User: The target is the chromophore lyase CpcT/CpeT from Cyanobacteriota.

Target sequence: MSMLGVSWLSDKREENMNDAMILASWLAGEFSSFKQTLDNPRIHPHIRIFFRPLPFEFFEGVGFYSEQVYDYDPWHPHHQNVHRIFAQGDNVFVENYALKDKDLYTGSGSDLEILKTITPESIELRNGCAIIFQREGDKFVGQVEPGNKCLIPRKDGRMTYLKSEVEVTENIWISRDTGFDVDTDEKVWGSTTGLLKFEKVQNFAHELPKNCQIK

Starting minibinder: MHKTLEELDEIFDENPDDLDALLELLDEVDAIIELFWGEDDYINNEAFKVYILRQVTAIQIAKQ

Predicted starting complex, target first:
């Protein structure tokens, strides 16, 4: 009967693939919270975030190593992860993977020789912890997967689930992470940190796979 | 079990030029950060640590 359904699905998939590559190009960089620190250095730490592209072959797609450090102590990251970016339906997914021996890979955001030592055997999927992004004009807005499945254990023994809200523009990353008790749904953490705002200070988009490699 | 950031802020505000008090405060903030390393509740404590350290440094330079 109609070929419109097939054509429409093909066009929609191509639009979603473009959004995934746009988001990846906006994420690929080194980011700094320095401007937020200057507003109130007594409460706002200077954090640097690296999102360093992985080779296409790692996921046969778009991947990143990410590392967060306090600026004064760059060899002791408080967060290290691996991400896979792909389009699915109307959304762009950014999956989150833990590193099995994360200390081996410290500095990968700034040292490509260390970065290349990361292999698929080095990582394990953090179930329920993907950020799901939608394009809203000149920004992407993201939230952690629904269902309260992203579990964050606390040192005091409480189990929490993450709620994460993220906005990404070409040069800005803004986020708010909060944690809630899995049994009571009461907020456990994230009240004092507030909104974190990062500005891109180095661009790594040129390291992303070329379009002819991405399917 | 440990002081809140608000309580630590008050100690700083009561002793902004007292080197011994600020060194003790710095040690207490650092111990909290180490005990809870990686927990996002303590991001503001990291900023406070750097802030105290700058004040301590300024006092020590002024004594030379």
């Amino acid at each position: 009967m109609s070929m419109l359904g097939v054509s429409w699905l093909s066009d929609k998939r191509e639009e979603n693939m473009n959004d995934a590559m746009i988001l990846a190009s906006w994420l690929a960089g080194e980011f700094s919270s320095f401007k937020q620190t200057l507003d109130n250095p007594r409460i706002h730490p200077h954090i640097r975030i690296f999102f360093r592209p992985l080779p296409f072959e790692f996921f046969e797609g778009v991947g990143f190593y990410s590392e967060q450090v306090y600026d004064y102590d760059p060899w002791h990251p408080h967060h290290q992860n691996v991400h896979r970016i792909f389009a699915q339906g109307d959304n762009v997914f950014v999956e989150n993977y833990a590193l099995k021996d994360k200390d081996l890979y410290t500095g990968s955001g700034s040292d490509l020789e260390i970065l290349k030592t990361i292999t698929p055997e080095s990582i394990e999927l953090r179930n329920g912890c993907a950020i799901i992004f939608q394009r809203e004009g000149d920004k992407f807005v993201g939230q952690v997967e629904p269902g309260n499945k992203c579990l964050i254990p606390r040192k005091d023994g409480r189990m929490t689930y993450l709620k994460s809200e993220v906005e990404v523009t070409e040069n800005i990353w803004i986020s708010r992470d909060t944690g809630f008790d899995v049994d009571t749904d009461e907020k456990v953490w994230g009240s004092t940190t507030g909104l974190l705002k990062f500005e891109k200070v180095q661009n790594f988009a040129h390291e992303l796979p070329k379009n002819c490699q991405i399917k | 079990m440990h002081k809140t950031l608000e309580e630590l802020d008050e100690i700083f505000d009561e002793n902004p030029d007292d080197l011994d008090a600020l060194l003790e405060l710095l040690d207490e903030v650092d111990a909290i950060i180490e005990l809870f390393w990686g927990e996002d509740d303590y991001i503001n404590n990291e900023a406070f640590k750097v802030y105290i350290l700058r004040q301590v440094t300024a006092i020590q330079i002024a004594k030379q």

Model: All structures and effects here are computed, and none has been confirmed by experiment.

User: What does the first step, E to Q at position 39 of the binder, do?

Model: Predicted binding is much weaker. E39, in a binder loop, forms a salt bridge with target R154 and hydrogen-bonds to the backbone of K155. Glutamine still hydrogen-bonds to R154 but loses both of those interactions, and binder F36 leaves K155. Since the side chains are similar in size, the negative charge probably matters. The starting design remains the reference.

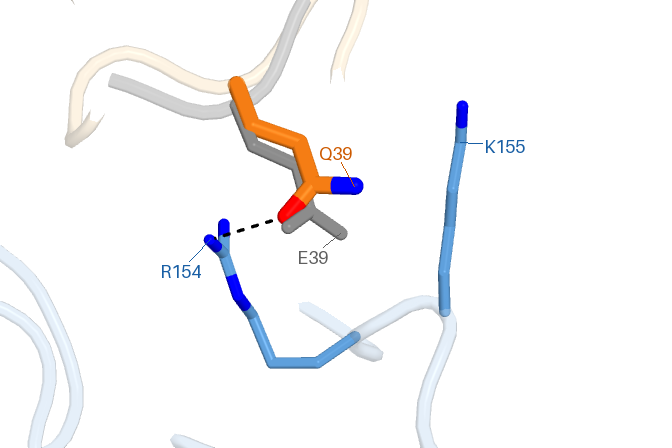
E to Q at position 39 beside target R154 and K155, with the old side chain gray, the new one orange and target residues blue. Throughout, dashed lines are the polar contacts of just the one model drawn; the text counts only contacts that most of the models share.

User: And W to H at position 37, in the same loop?

Model: Predicted affinity is about unchanged, so the reference keeps W37. Tryptophan lies against target Y70, H76 and H78. The smaller histidine gives up that packing, and F36 loses contact with K155, but the backbones of binder H37 and L35 now hydrogen-bond to K155. The gains may offset the losses.

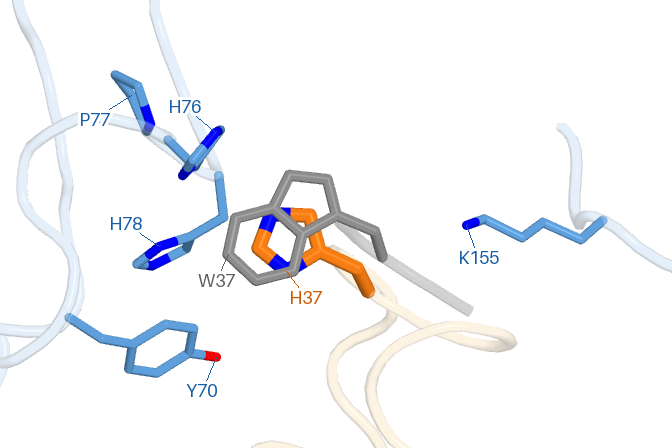
W to H at position 37, with target Y70, H76, H78 and K155.

User: What about D to A at position 13 with R to K at position 54?

Model: Predicted affinity falls sharply, and the pair is dropped. D13, on the first helix, forms a salt bridge with target R42, while R54, on the third, only grazes target P41. Alanine cannot make that bridge, a plausible cause, but the variant has no reliable pose and neither substitution is tested alone.

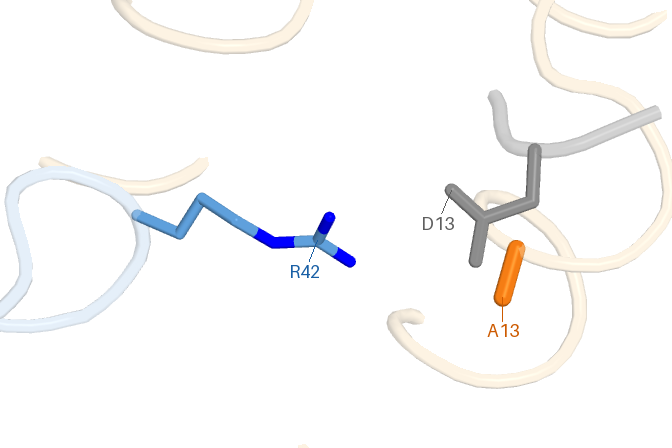
D to A at position 13, with target R42.

User: Next is I to H at position 43 with Y to D at position 51.

Model: The pair makes predicted binding far weaker and is not kept. On the third helix, binder I43 rests against target P45, Y70, T193 and L196, and Y51 against P41 and R42. Aspartate removes a broad aromatic surface, and histidine puts a polar ring in a largely nonpolar spot. Either could hurt, and the binder's placement is too uncertain to say more.

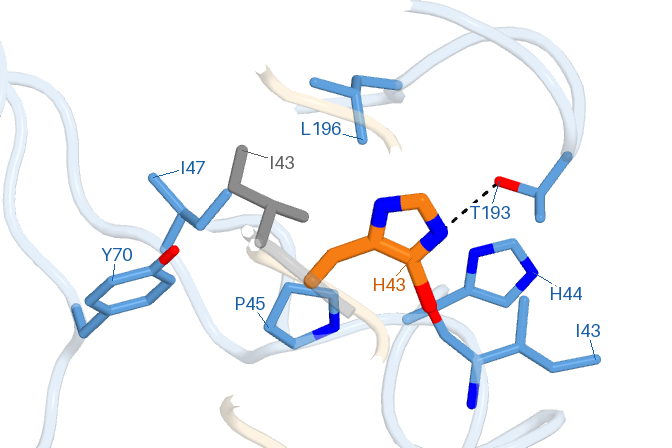
I to H at position 43, with target P45, Y70, T193 and L196.

User: How about E to W at position 39 and D to Y at position 40?

Model: Predicted affinity falls steeply, leaving the reference as it is. Besides E39's link to R154, the loop loses D40, which hydrogen-bonds to target H79 and touches W189, though it sits near the like-charged D177. Bulky aromatics may suit this polar patch poorly, but no dependable pose emerges to show it.

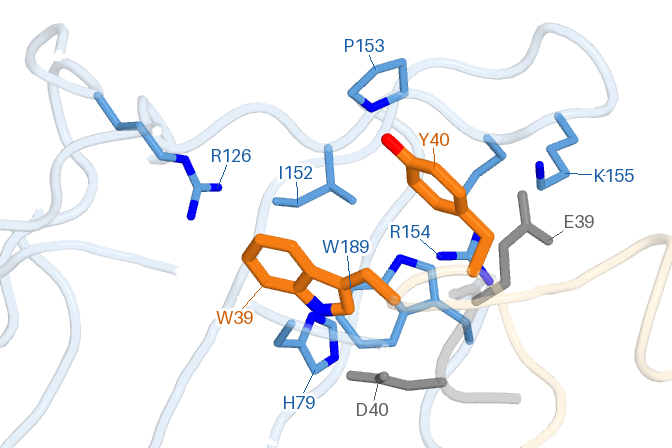
E to W at position 39 and D to Y at position 40, overlaid on the earlier pose near target H79, R154, K155 and W189.

User: What happens with A to Q at position 47 and V to I at position 50?

Model: Much weaker binding is predicted, so both are discarded. Binder A47 nestles against target I43, H44 and P45, and V50 against Y72. Both substitutions enlarge the side chain, so crowding is possible, though the model cannot place this variant with confidence.

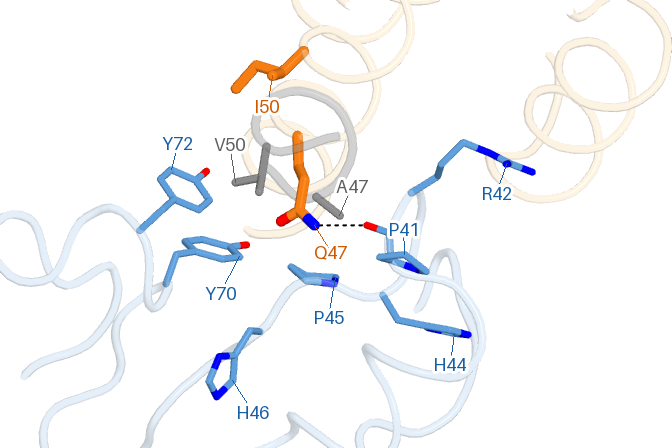
A to Q at position 47 and V to I at position 50, with target H44, P45 and Y72.

User: And L to Q at position 35 with E to R at position 39?

Model: There is a large fall in predicted affinity, and the reference stands. L35, on the second helix, only brushes target K155. Arginine at 39 would bring positive charge toward target R154 and K155. Repulsion is a reasonable guess, but the pose is unresolved and the substitutions are not separated.

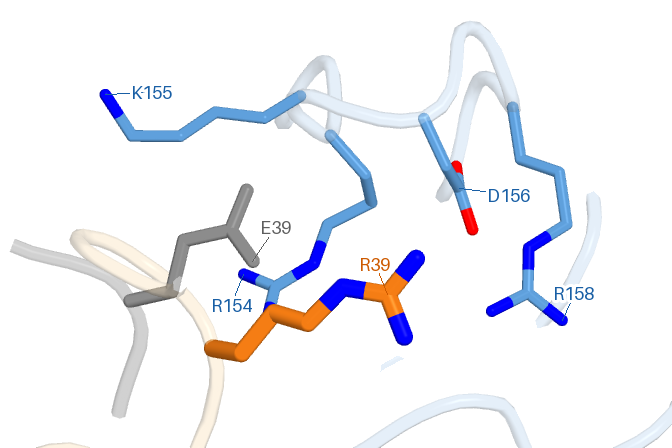
E to R at position 39, overlaid on the earlier pose near target R154 and K155.

User: What does I to Q at position 43 do by itself?

Model: Predicted binding is stronger, and this becomes the reference. Glutamine keeps isoleucine's contact with target Y70 but lets go of P45, T193 and L196. Elsewhere, binder E46 gains packing on Y72, while F36 and F48 lose theirs on K155 and R42. The contacts do not explain the gain, though it suggests this position need not be hydrophobic.

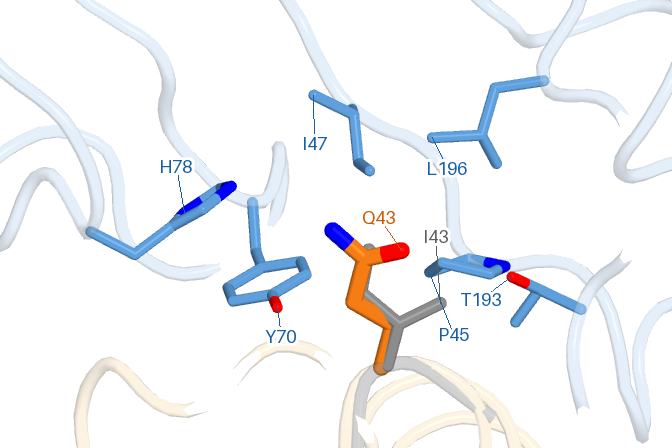
I to Q at position 43, with target P45, Y70, T193 and L196.

User: Now E to V at position 39?

Model: Predicted affinity falls a long way, so E39 stays. Valine is short and uncharged, unable to form glutamate's salt bridge to target R154 or its hydrogen bond to K155. That likely accounts for the loss, although there is no trustworthy pose to inspect.

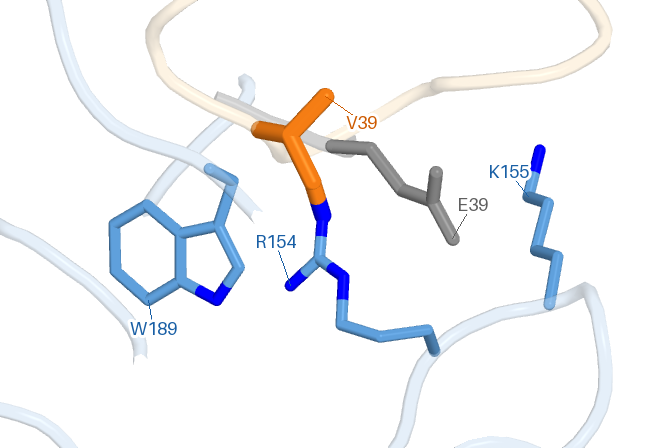
E to V at position 39, with target R154, K155 and W189.

User: What about N to P at position 44 with E to Q at position 46?

Model: Predicted affinity rises, and both enter the reference. Binder N44 hydrogen-bonds to the backbone of target I43 and touches T192, whereas proline packs against I43. Q46 retains glutamate's packing on target Y70 and Y72 and its hydrogen bond to Y72, so those contacts need no charge. Binder Q43 also reaches target P45. Proline may steady the start of the third helix, but neither substitution can be credited alone.

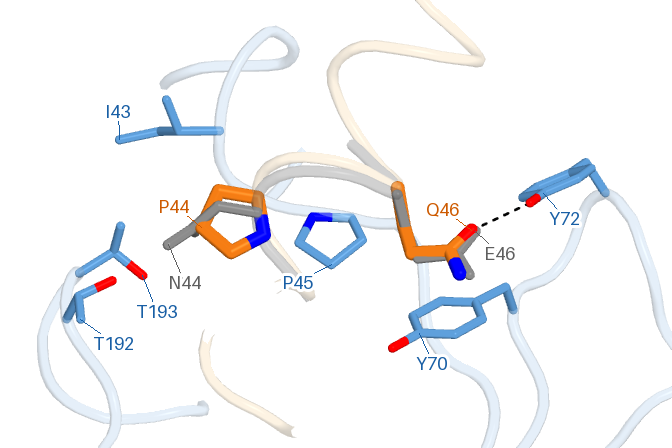
N to P at position 44 and E to Q at position 46, with target I43, Y70, Y72 and T192.

User: And E to A at position 39?

Model: Predicted binding is far weaker, and alanine is not adopted. It hardly reaches target R154, the salt bridge and the hydrogen bond to K155 disappear, and binder Q43 slips off P45. Like the other substitutions here, this points to a need for glutamate's negative charge.

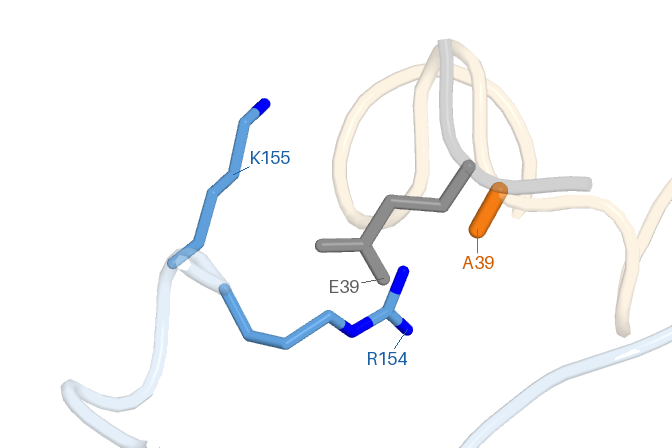
E to A at position 39, with target R154 and K155.

User: How does G to K at position 38 fare?

Model: Predicted affinity falls heavily, so the reference keeps glycine. G38 lightly touches target H78 and H79, while lysine finds no stable partner. Neighboring W37 loses its packing on Y70, H76 and H78, although binder Q43 and F48 pick up L196 and R42. Histidine at 37 gives up that same packing at no clear cost, so the problem may lie in a loop shape that depends on glycine's flexibility.

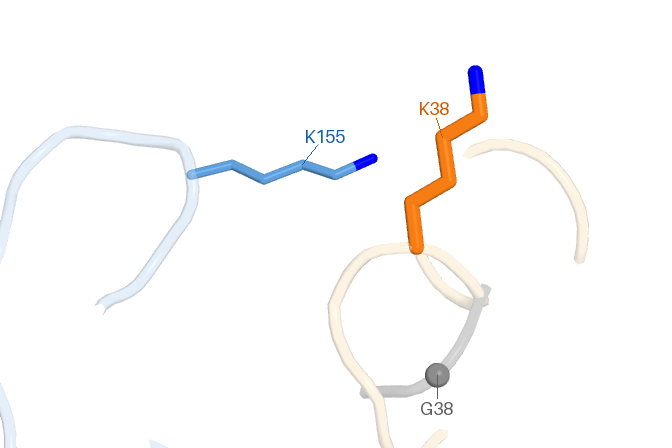
G to K at position 38 near target K155, with the old binder overlaid on the new pose.

User: What about D to L at position 9?

Model: This gives stronger predicted binding and a new reference. D9, on the first helix, forms a salt bridge with target R42 in the starting design but by now scarcely touches it. Leucine packs against R42, while binder F12 loses that contact and Q43 leaves P45. A nonpolar side chain may suit the spot beside arginine's hydrocarbon stem better than a poorly paired charge.

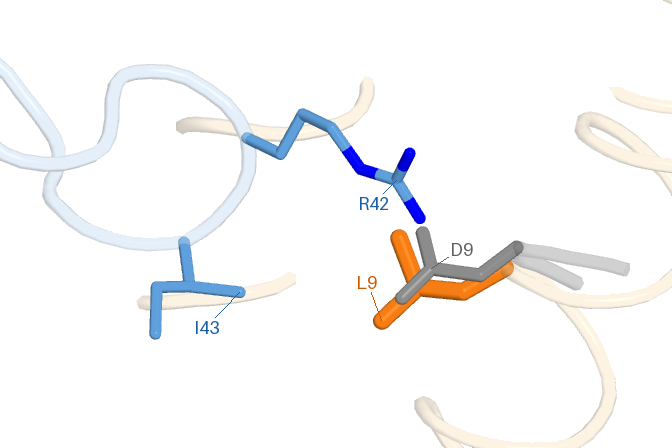
D to L at position 9, with target R42 and I43.

User: And I to V at position 33 with K to F at position 49?

Model: Predicted binding becomes much weaker, and neither is carried forward. I33, on the second helix, has no consistent target contact, while K49 lies along target Y72. Valine could loosen the binder's own fold, or phenylalanine could fit badly against Y72. With no settled pose, the cause stays open.

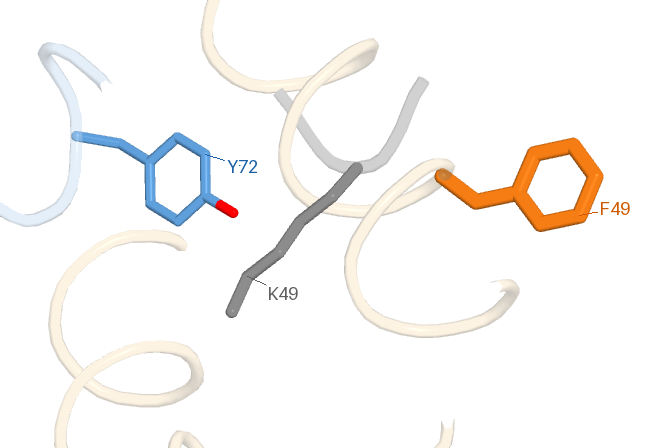
K to F at position 49, with target Y72.

User: What does L to I at position 9 do?

Model: Predicted affinity holds roughly level, and L9 stays. Isoleucine only skims target R42 and I43, where leucine packs on R42. Close packing therefore seems inessential, and the benefit here may come from replacing aspartate with something nonpolar.

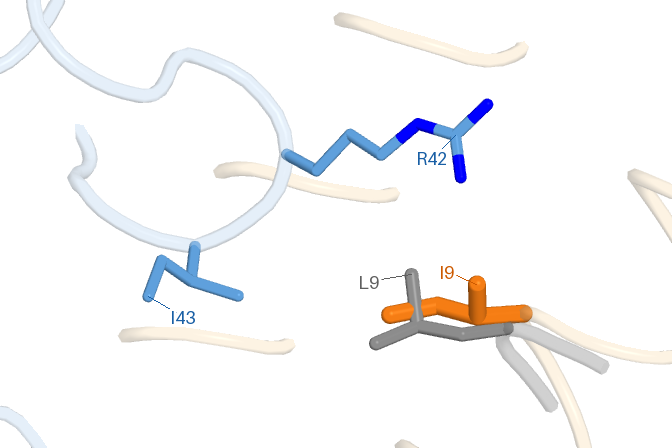
L to I at position 9, with target R42 and I43.

User: Which design is best overall?

Model: The best carries D to L at position 9, I to Q at position 43, N to P at position 44 and E to Q at position 46. Its predicted binding is far stronger than the starting design's, and its interface is modelled with confidence.

Final sequence: MHKTLEELLEIFDENPDDLDALLELLDEVDAIIELFWGEDDYQPNQAFKVYILRQVTAIQIAKQ

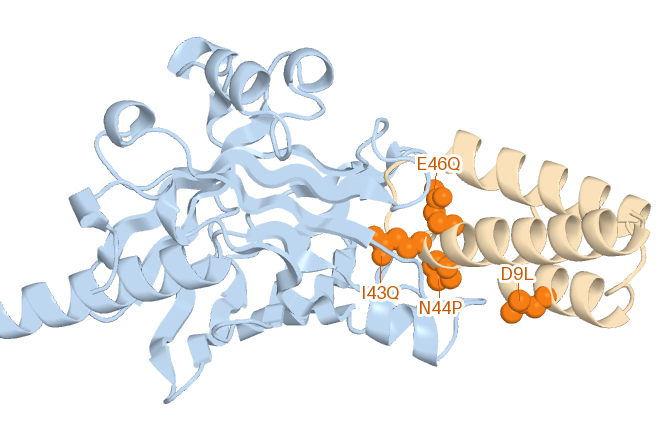
The final complex, with the target pale blue, the binder pale orange and side chains that differ from the start as orange spheres.

User: So what does this target want from a binder?

Model: The predictions favor an acidic loop, most clearly E39 facing target R154 and K155, with glycine before it. Binder D40 hydrogen-bonds to target H79, and D41 to G190 and T192. Position 37 accepts tryptophan or histidine.

Around target R42, they favor leucine or isoleucine at binder position 9. The best design also keeps D13's salt bridge, F48's backbone hydrogen bond and Y51's packing there.

Along the third helix, they favor Q43 against target Y70, and P44 together with Q46, which meet target I43 and the Y70 and Y72 rings respectively. Small A47 sits against target I43, H44 and P45, with K49 and V50 on Y72.

The predictions argue most firmly against removing the negative charge at 39 or placing lysine at 38. Losing D13 or Y51, putting aromatics at 40 or 49, and enlarging 47 or 50 also look risky, though that evidence comes only from paired substitutions.